# Fitting a Minibinder to a Xenorhabdus ABM Domain

A tyrosine projects from a helix of the target, an ABM domain-containing protein from Xenorhabdus, and meets nonpolar side chains on the last helix of an 83-residue minibinder. Around it lie hydrophobic strand residues and charged side chains. All structures and outcomes described here are computed, and none has been measured in the laboratory.

Target sequence: MYQSGYFVTAEIKARDNVNLNIVVKALKSLQEKTLLEPGCEIFSIQQSNENPAIFVMWEKFIDRDALKKHYEYEHTKYYFSLNFTDVVQIFTADTI

Starting binder: DELEELIEDAAELLRAAVKNGSEEAKEYTEKVIEAMRDFFRSVDAKSVTFSELVEKMKKAMPGLDDKLFSIIAFYLAILHLLQ

Computed backbone of the complex, before any changes:
Amino acid sequence: MYQSGYFVTAEIKARDNVNLNIVVKALKSLQEKTLLEPGCEIFSIQQSNENPAIFVMWEKFIDRDALKKHYEYEHTKYYFSLNFTDVVQIFTADTI
Amino acid sequence: DELEELIEDAAELLRAAVKNGSEEAKEYTEKVIEAMRDFFRSVDAKSVTFSELVEKMKKAMPGLDDKLFSIIAFYLAILHLLQ
């Protein structure tokens, strides 16, 4: 099966002294609102079983402009304003 | 052009973060914004990993408090992804 699009993979880590239940709630809200964006096809967040402070995000947008718009939406800006997590790693990717 | 939009968006958030702060905090933040502008305009965001970009940012702007750092790192991630 061939999939094309604008893929992003991220690893984020909750900051020390932040309640993980609150972080999970905020990430669920970000996920729900991001999936309503017309240009978002995938926005899926998983929590590491080995270290529950670590989350992985698997994302797909229809194109570069959709990714740009994602960072302009209020729900995205709001999440980052909470300062709950640091980005450990983030990159674009293609299907093999 | 897109770079300048990112810089202005980051500046807006940085200013909002110190809106209720002292005049000294606001003046410091304006210096941070100028350093961020210089950094974003000069950095090669294409050829390195995000971790390496963050290391370069820390060297260019040492001693940032956590909130200002997080805002700048957010826009650095956008710069990295949109190249």

Every replacement is made in the binder. Each mutant is built on the running best, initially the starting design, and compared with it.

## Leu82→Tyr

Leu82, on binder helix 4, rests against target Arg64, Leu67 and Lys68 and makes a backbone hydrogen bond to Arg64. The tyrosine mutant ranks lower. The hydrogen bond survives, but the Leu67 contact disappears and binder Glu2 stops packing against Lys68. The ring probably fits this patch less well than a branched aliphatic chain.

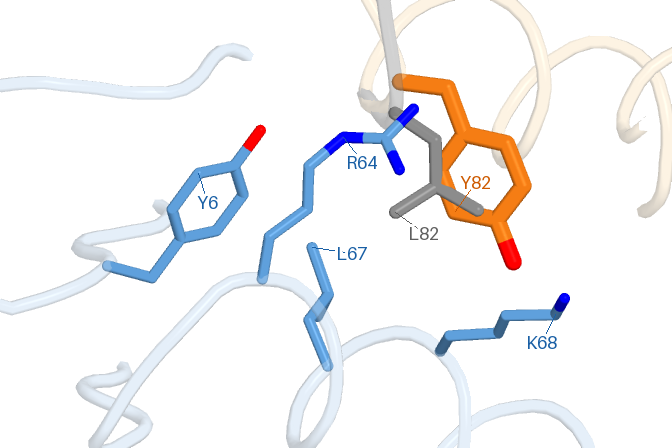
Leu82→Tyr, with the old side chain in gray, the new one in orange, and target Tyr6, Arg64, Leu67 and Lys68 in blue. The close-ups each come from a single predicted structure, whose polar contacts are dashed; only those that persist from model to model count as bonds in the text.

## Phe50→Ile + Leu82→Met

Phe50, on helix 3, covers target strand residues Val87 and Ile90, while Leu82 occupies the patch around target Leu67. This pair comes out behind in the prediction. Ile50 meets target Gln89 instead, and binder His80 loses its hold on Ile90. Met82 keeps the leucine's contacts and adds target Tyr71, so the losses along the strand seem the likelier cause, though neither replacement is isolated.

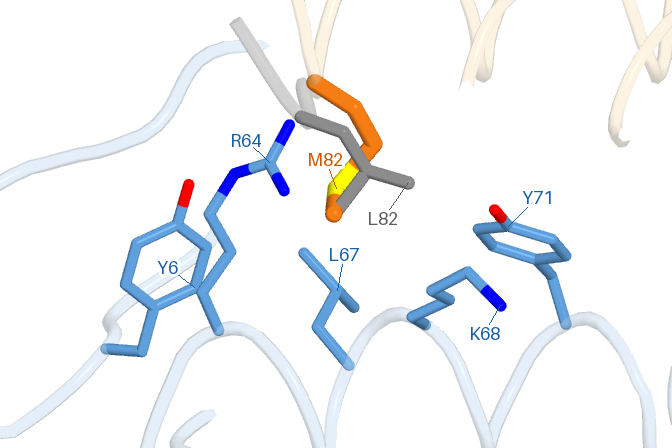
Leu82→Met beside target Arg64, Leu67, Lys68 and Tyr71.

## Glu2→Gln + Ser51→Phe

Glu2, on helix 1, forms a salt bridge with target Arg64, and Ser51, on helix 3, grazes target Val88. Together the replacements are predicted to diminish binding. Gln2 offers Arg64 a hydrogen bond without a charge, and Phe51 finds no lasting partner. Either the lost ion pair or an exposed ring could be responsible.

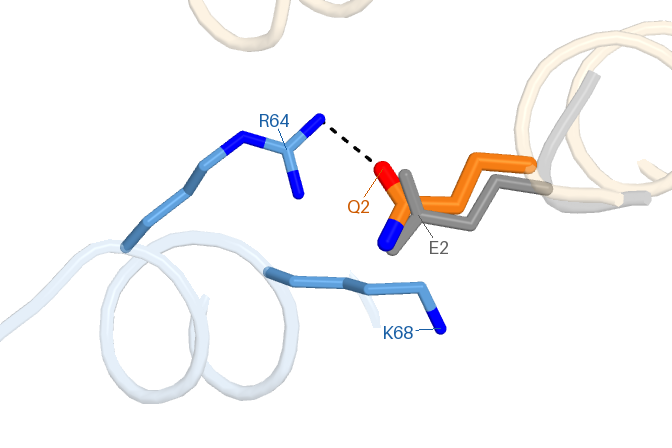
Glu2→Gln with target Arg64 and Lys68.

## Ile78→Met + Leu82→Glu

On helix 4, Ile78 leans on target Tyr71, a turn away from Leu82 and its contact with target Leu67. The mutant ranks far lower and cannot be placed reliably on the target. A carboxylate against nonpolar surface is a plausible cause, but the methionine may contribute.

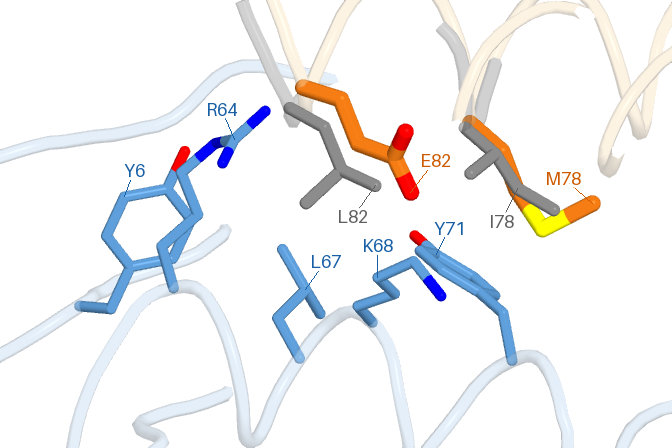
Ile78→Met + Leu82→Glu near target Arg64, Leu67, Lys68 and Tyr71.

## Leu82→Asp

Here Leu82 changes alone, amid target Arg64, Leu67 and Lys68. Aspartate is predicted to diminish binding sharply, and no dependable bound arrangement emerges. Although arginine and lysine are positive, their long hydrocarbon stems, together with Leu67, apparently call for a nonpolar partner.

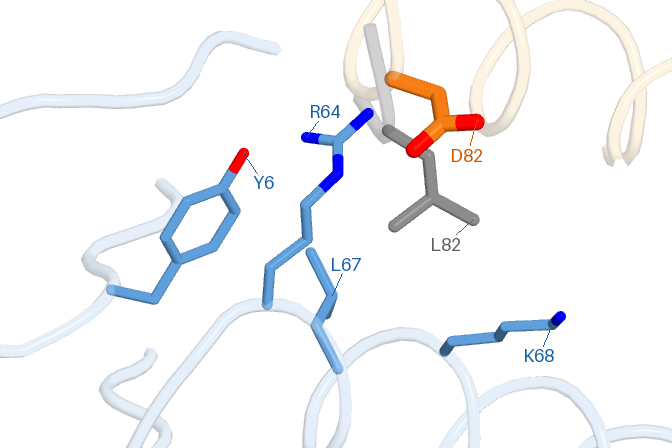
Leu82→Asp with target Tyr6, Arg64, Leu67 and Lys68.

## Phe50→Met + Asp66→Lys

Phe50 lies over target Val87 and Ile90, and Asp66, on helix 4, pairs with Arg15 in a target loop. The mutant falls far behind in the prediction, with its placement uncertain. Reversing the charge beside Arg15 probably creates repulsion, an effect that cannot be separated from removal of the ring.

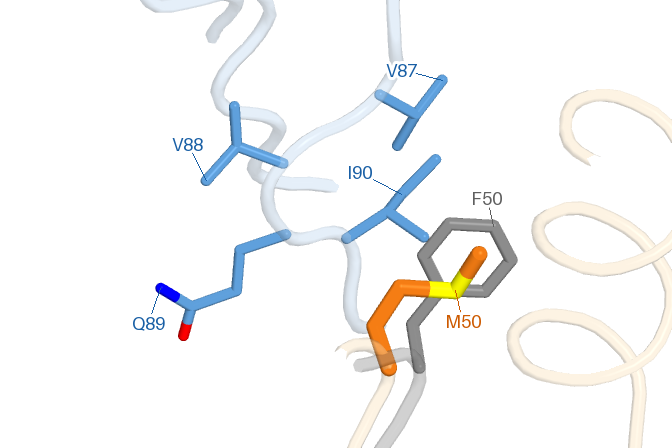
Phe50→Met by target Val87, Val88, Gln89 and Ile90.

## Gly21→Ala + Lys56→Leu

Neither Gly21, in a loop, nor Lys56, on helix 3, is in regular contact with the target. The ranking is essentially unchanged, and the starting design remains the running best. The new side chains also stay out of the interface, which likely explains the indifference.

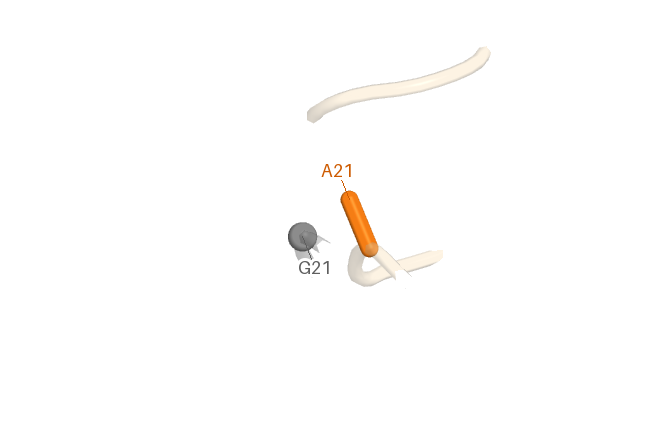
Gly21→Ala, with no target residue near enough to draw.

## Phe50→Tyr + Ser51→Lys

Phe50 sits on target Val87 and Ile90, while Ser51 only brushes target Val88. This mutant ranks higher and becomes the running best. Tyr50 preserves the ring's contacts, and Lys51 lies against Val88. The longer lysine may extend coverage of the strand, although the gain belongs to the pair.

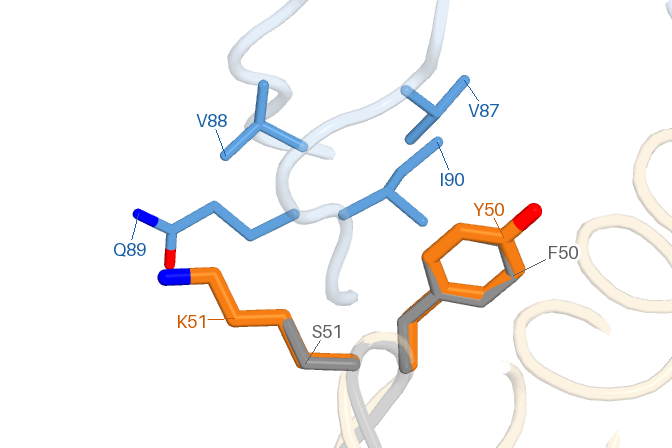
Phe50→Tyr + Ser51→Lys along target Val87, Val88, Gln89 and Ile90.

## Phe74→Asp + Leu82→Lys

Phe74, on helix 4, touches target Tyr71 and Phe80, and Leu82 touches target Arg64, Leu67 and Lys68. The prediction puts this mutant behind. Asp74 retains only Phe80, and Lys82 scarcely reaches Arg64. New contacts elsewhere, including a salt bridge from binder Asp9 to target Lys77, apparently fail to repay the lost nonpolar packing.

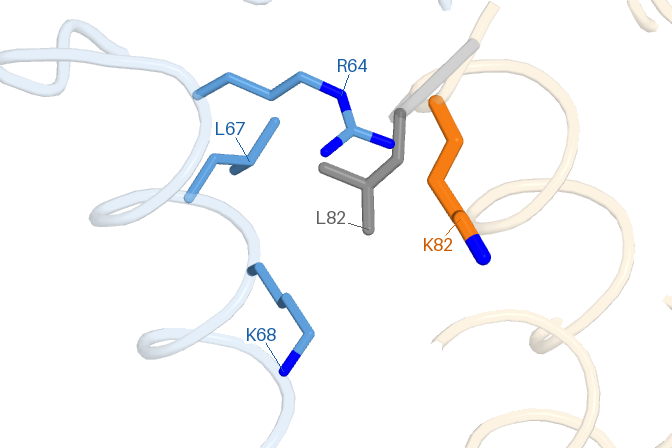
Leu82→Lys facing target Arg64, Leu67 and Lys68.

## Tyr50→Pro + Leu82→Val

Tyr50 covers target Val87 and Ile90, while Leu82 reaches target Leu67 and its neighbors. The pair ranks much lower and yields no trustworthy model of the complex. Proline removes the aromatic ring and may distort helix 3, and valine may be too short for its patch.

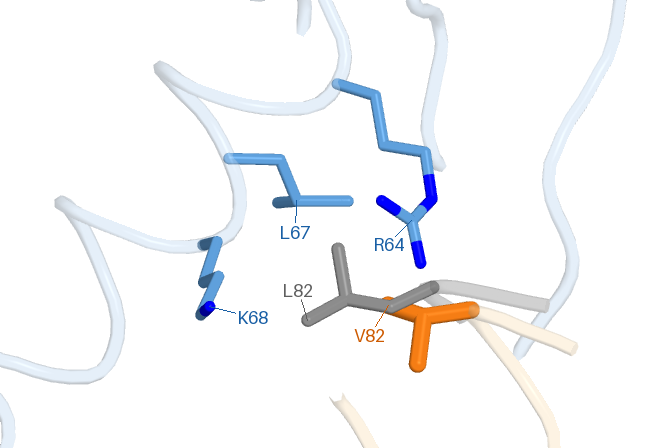
Leu82→Val near target Arg64, Leu67 and Lys68.

## Glu2→Asp

In the running best, Glu2 forms salt bridges with target Arg64 and Lys68. Aspartate comes out about level in the prediction and is not carried forward. It makes the same bridges, suggesting that charge matters more than length here.

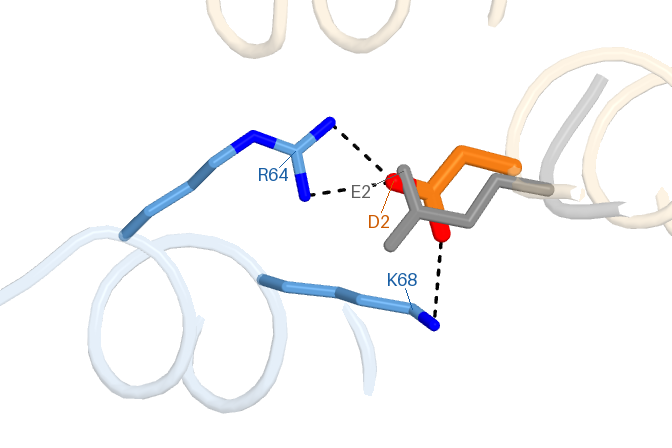
Glu2→Asp with target Arg64 and Lys68.

## Lys67→Asp

Binder Lys67, on helix 4, has no consistent partner on the target. Its replacement is predicted to boost binding and joins the running best. Asp67 forms a salt bridge with target Arg15 and a backbone hydrogen bond to target Asn83, so charge complementarity is the likely benefit.

Other contacts shift too. Binder Ser70 moves its hydrogen bond from Asn83 to target Asp86, while binder Leu13 and Phe74 reach target Ser81 and Val87, respectively. Binder His80 gives up its hydrogen bond to the backbone of target Ile90.

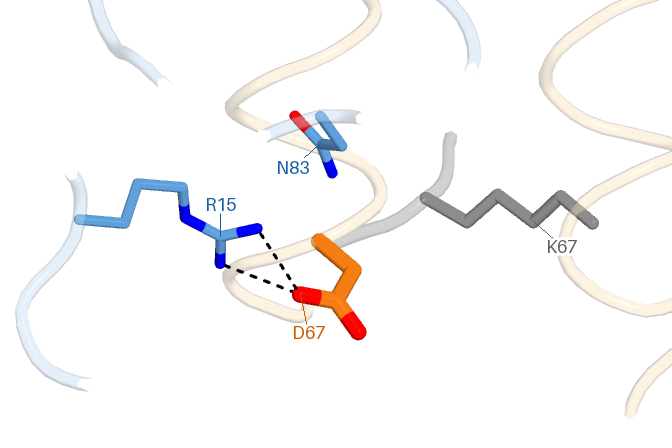
Lys67→Asp beside target Arg15 and Asn83.

## Ser70→Tyr + Ile78→Leu

Ser70, on helix 4, hydrogen-bonds to target Asp86, and Ile78 contacts target Tyr71 and Phe80. The mutant ranks far lower. Tyr70 keeps the bond and spreads over target Arg15 and Asn83, but binder Asp67 loses its bond to Asn83. Leu78 misses Phe80, and binder Leu13 leaves target Phe80 and Ser81. The bulky ring may pry the surfaces apart, though the altered branching at position 78 could also matter.

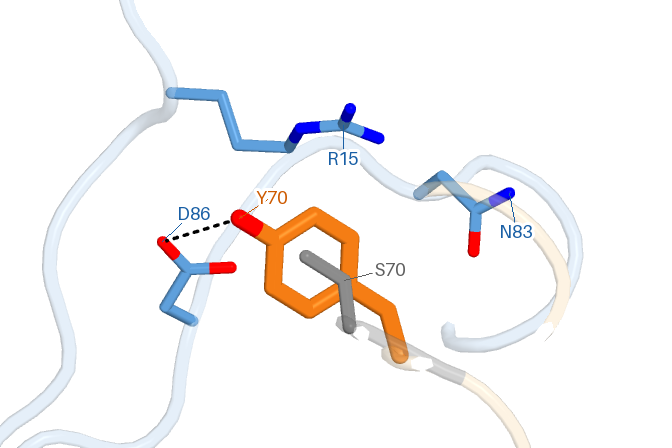
Ser70→Tyr among target Arg15, Asn83 and Asp86.

## Asp67→Val

Asp67 engages target Arg15 through its charge and target Asn83 through a backbone hydrogen bond. Valine comes out behind in the prediction. Both interactions vanish, and binder Ser70 returns to Asn83. Since neither lysine nor valine engages this loop region, the advantage of aspartate probably comes from its negative charge, beyond simply removing a positive one.

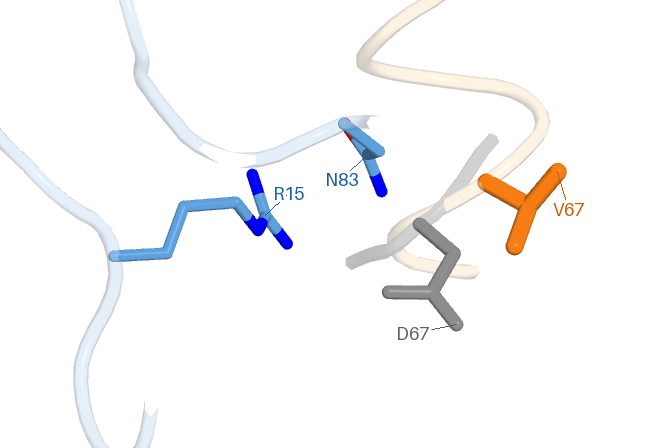
Asp67→Val with target Arg15 and Asn83.

## Leu82→Lys

Lysine now replaces Leu82 with no accompanying change, at the patch formed by target Arg64, Leu67 and Lys68. Predicted binding diminishes greatly. Lys82 keeps only the backbone hydrogen bond to Arg64. Binder Glu2 switches its salt bridge from Arg64 to Lys68, and binder Glu5 loses its bridge to Lys68. Acidic and basic residues both fare poorly here, which points to a need for nonpolar packing.

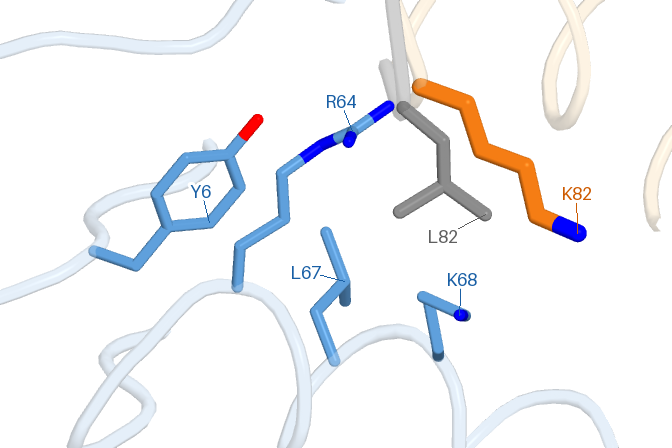
Leu82→Lys near target Tyr6, Arg64, Leu67 and Lys68.

## Ala77→Val + His80→Phe

On helix 4, Ala77 lightly touches target Val87 and Ile90, and His80 rests on Ile90. This mutant comes out far behind in the prediction. Val77 meets target Tyr71, the new phenylalanine hardly reaches Ile90, and binder Leu13 parts from target Phe80 and Ser81. Added bulk at either position may change how the helix sits.

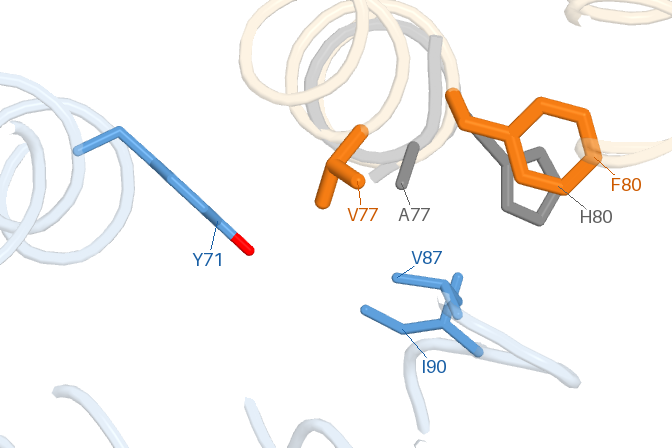
Ala77→Val + His80→Phe with target Tyr71, Val87 and Ile90.

## Ser70→Asp

Ser70 makes a hydrogen bond with target Asp86. With aspartate in its place, the design ranks much lower. Asp70 gains a salt bridge to target Arg15 but lies close to the negative Asp86, and binder Leu13 loses target Phe80 and Ser81. Repulsion between the carboxylates plausibly outweighs the new ion pair.

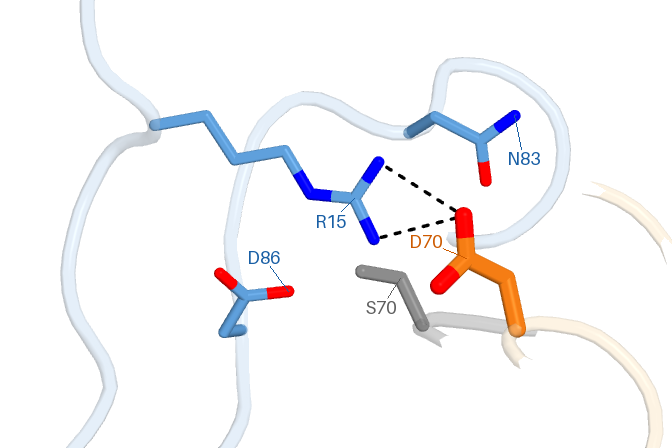
Ser70→Asp beside target Arg15, Asn83 and Asp86.

## Leu81→Phe

Leu81, near the end of helix 4, nestles among target Val8, Leu67, Tyr71, Ile90 and Phe91, with a backbone hydrogen bond to target Tyr6. Phenylalanine is predicted to diminish binding severely. No reliable complex remains to inspect, but a pocket that encloses leucine may well lack room for a rigid ring.

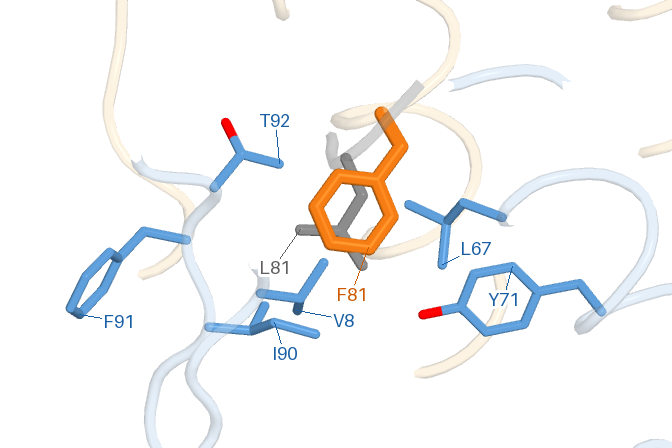
Leu81→Phe amid target Val8, Leu67, Tyr71, Ile90, Phe91 and Thr92.

## Phe74→Gln

In the running best, Phe74 lies against target Phe80, Thr85 and Val87. Glutamine comes out ahead in the prediction and is kept. It gives up Thr85 and Val87 but still touches Phe80 and adds a hydrogen bond to that residue's backbone. This bond may explain the gain. The shorter aspartate, tried earlier alongside Leu82→Lys, does not make it.

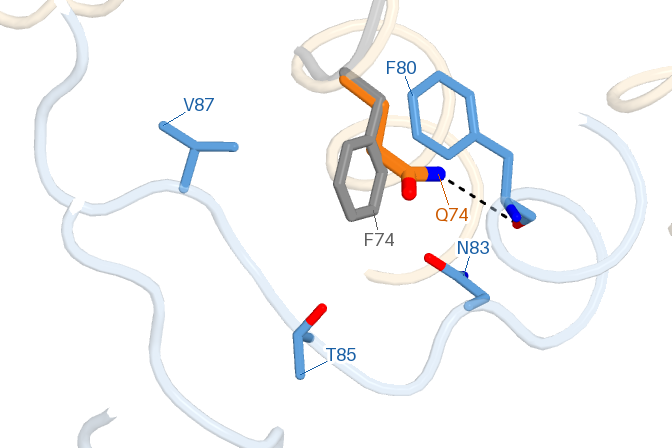
Phe74→Gln with target Phe80, Asn83, Thr85 and Val87.

## Phe50→Tyr + Ser51→Lys + Lys67→Asp + Phe74→Gln

The best design overall carries these four replacements. It ranks far higher than the start, and its interface is predicted with confidence.

Final binder: DELEELIEDAAELLRAAVKNGSEEAKEYTEKVIEAMRDFFRSVDAKSVTYKELVEKMKKAMPGLDDDLFSIIAQYLAILHLLQ

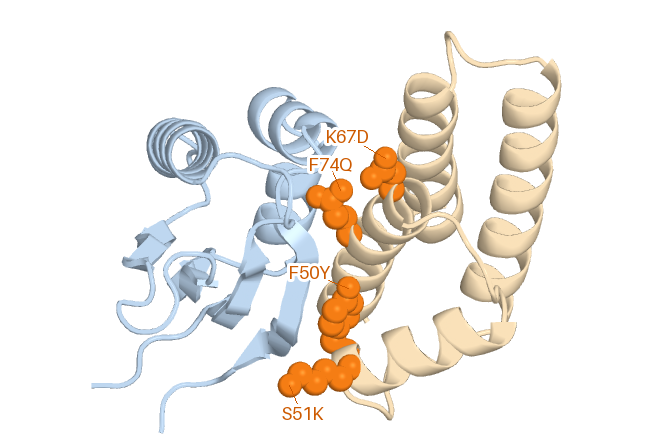
The whole final complex, with the target in pale blue, the binder in pale orange, and side chains that differ from the start as orange spheres.

## What the target asks of a binder

The predictions favor an interface built mainly on binder helix 4, with leucines at positions 81 and 82. Leu81 fills the pocket lined by target Val8, Tyr71, Ile90 and Phe91, and Leu82 covers target Arg64, Leu67 and Lys68. Nearby, binder Ile78 spans target Tyr71 and Phe80, and binder His80 rests on target Ile90.

Earlier in that helix, polar side chains are favored: an acid at position 67 for target Arg15, a small neutral serine at 70 that hydrogen-bonds to target Arg15 and Asp86, and a glutamine at 74 that reaches the backbone of target Phe80. Helix 3 does best with an aromatic ring at 50 and lysine at 51, over target Val87, Val88 and Ile90. Helix 1 supplies acids at 2 and 5 for target Arg64 and Lys68, and Leu13 for target Phe80 and Ser81.

The predictions disfavor charge of either sign at binder position 82, aromatic rings at 81 or 82, and an acid at 70. Lysine at 66, loss of the aromatic ring at 50 and extra bulk at 70, 77 or 80 are also suspect, though each appears only alongside another replacement.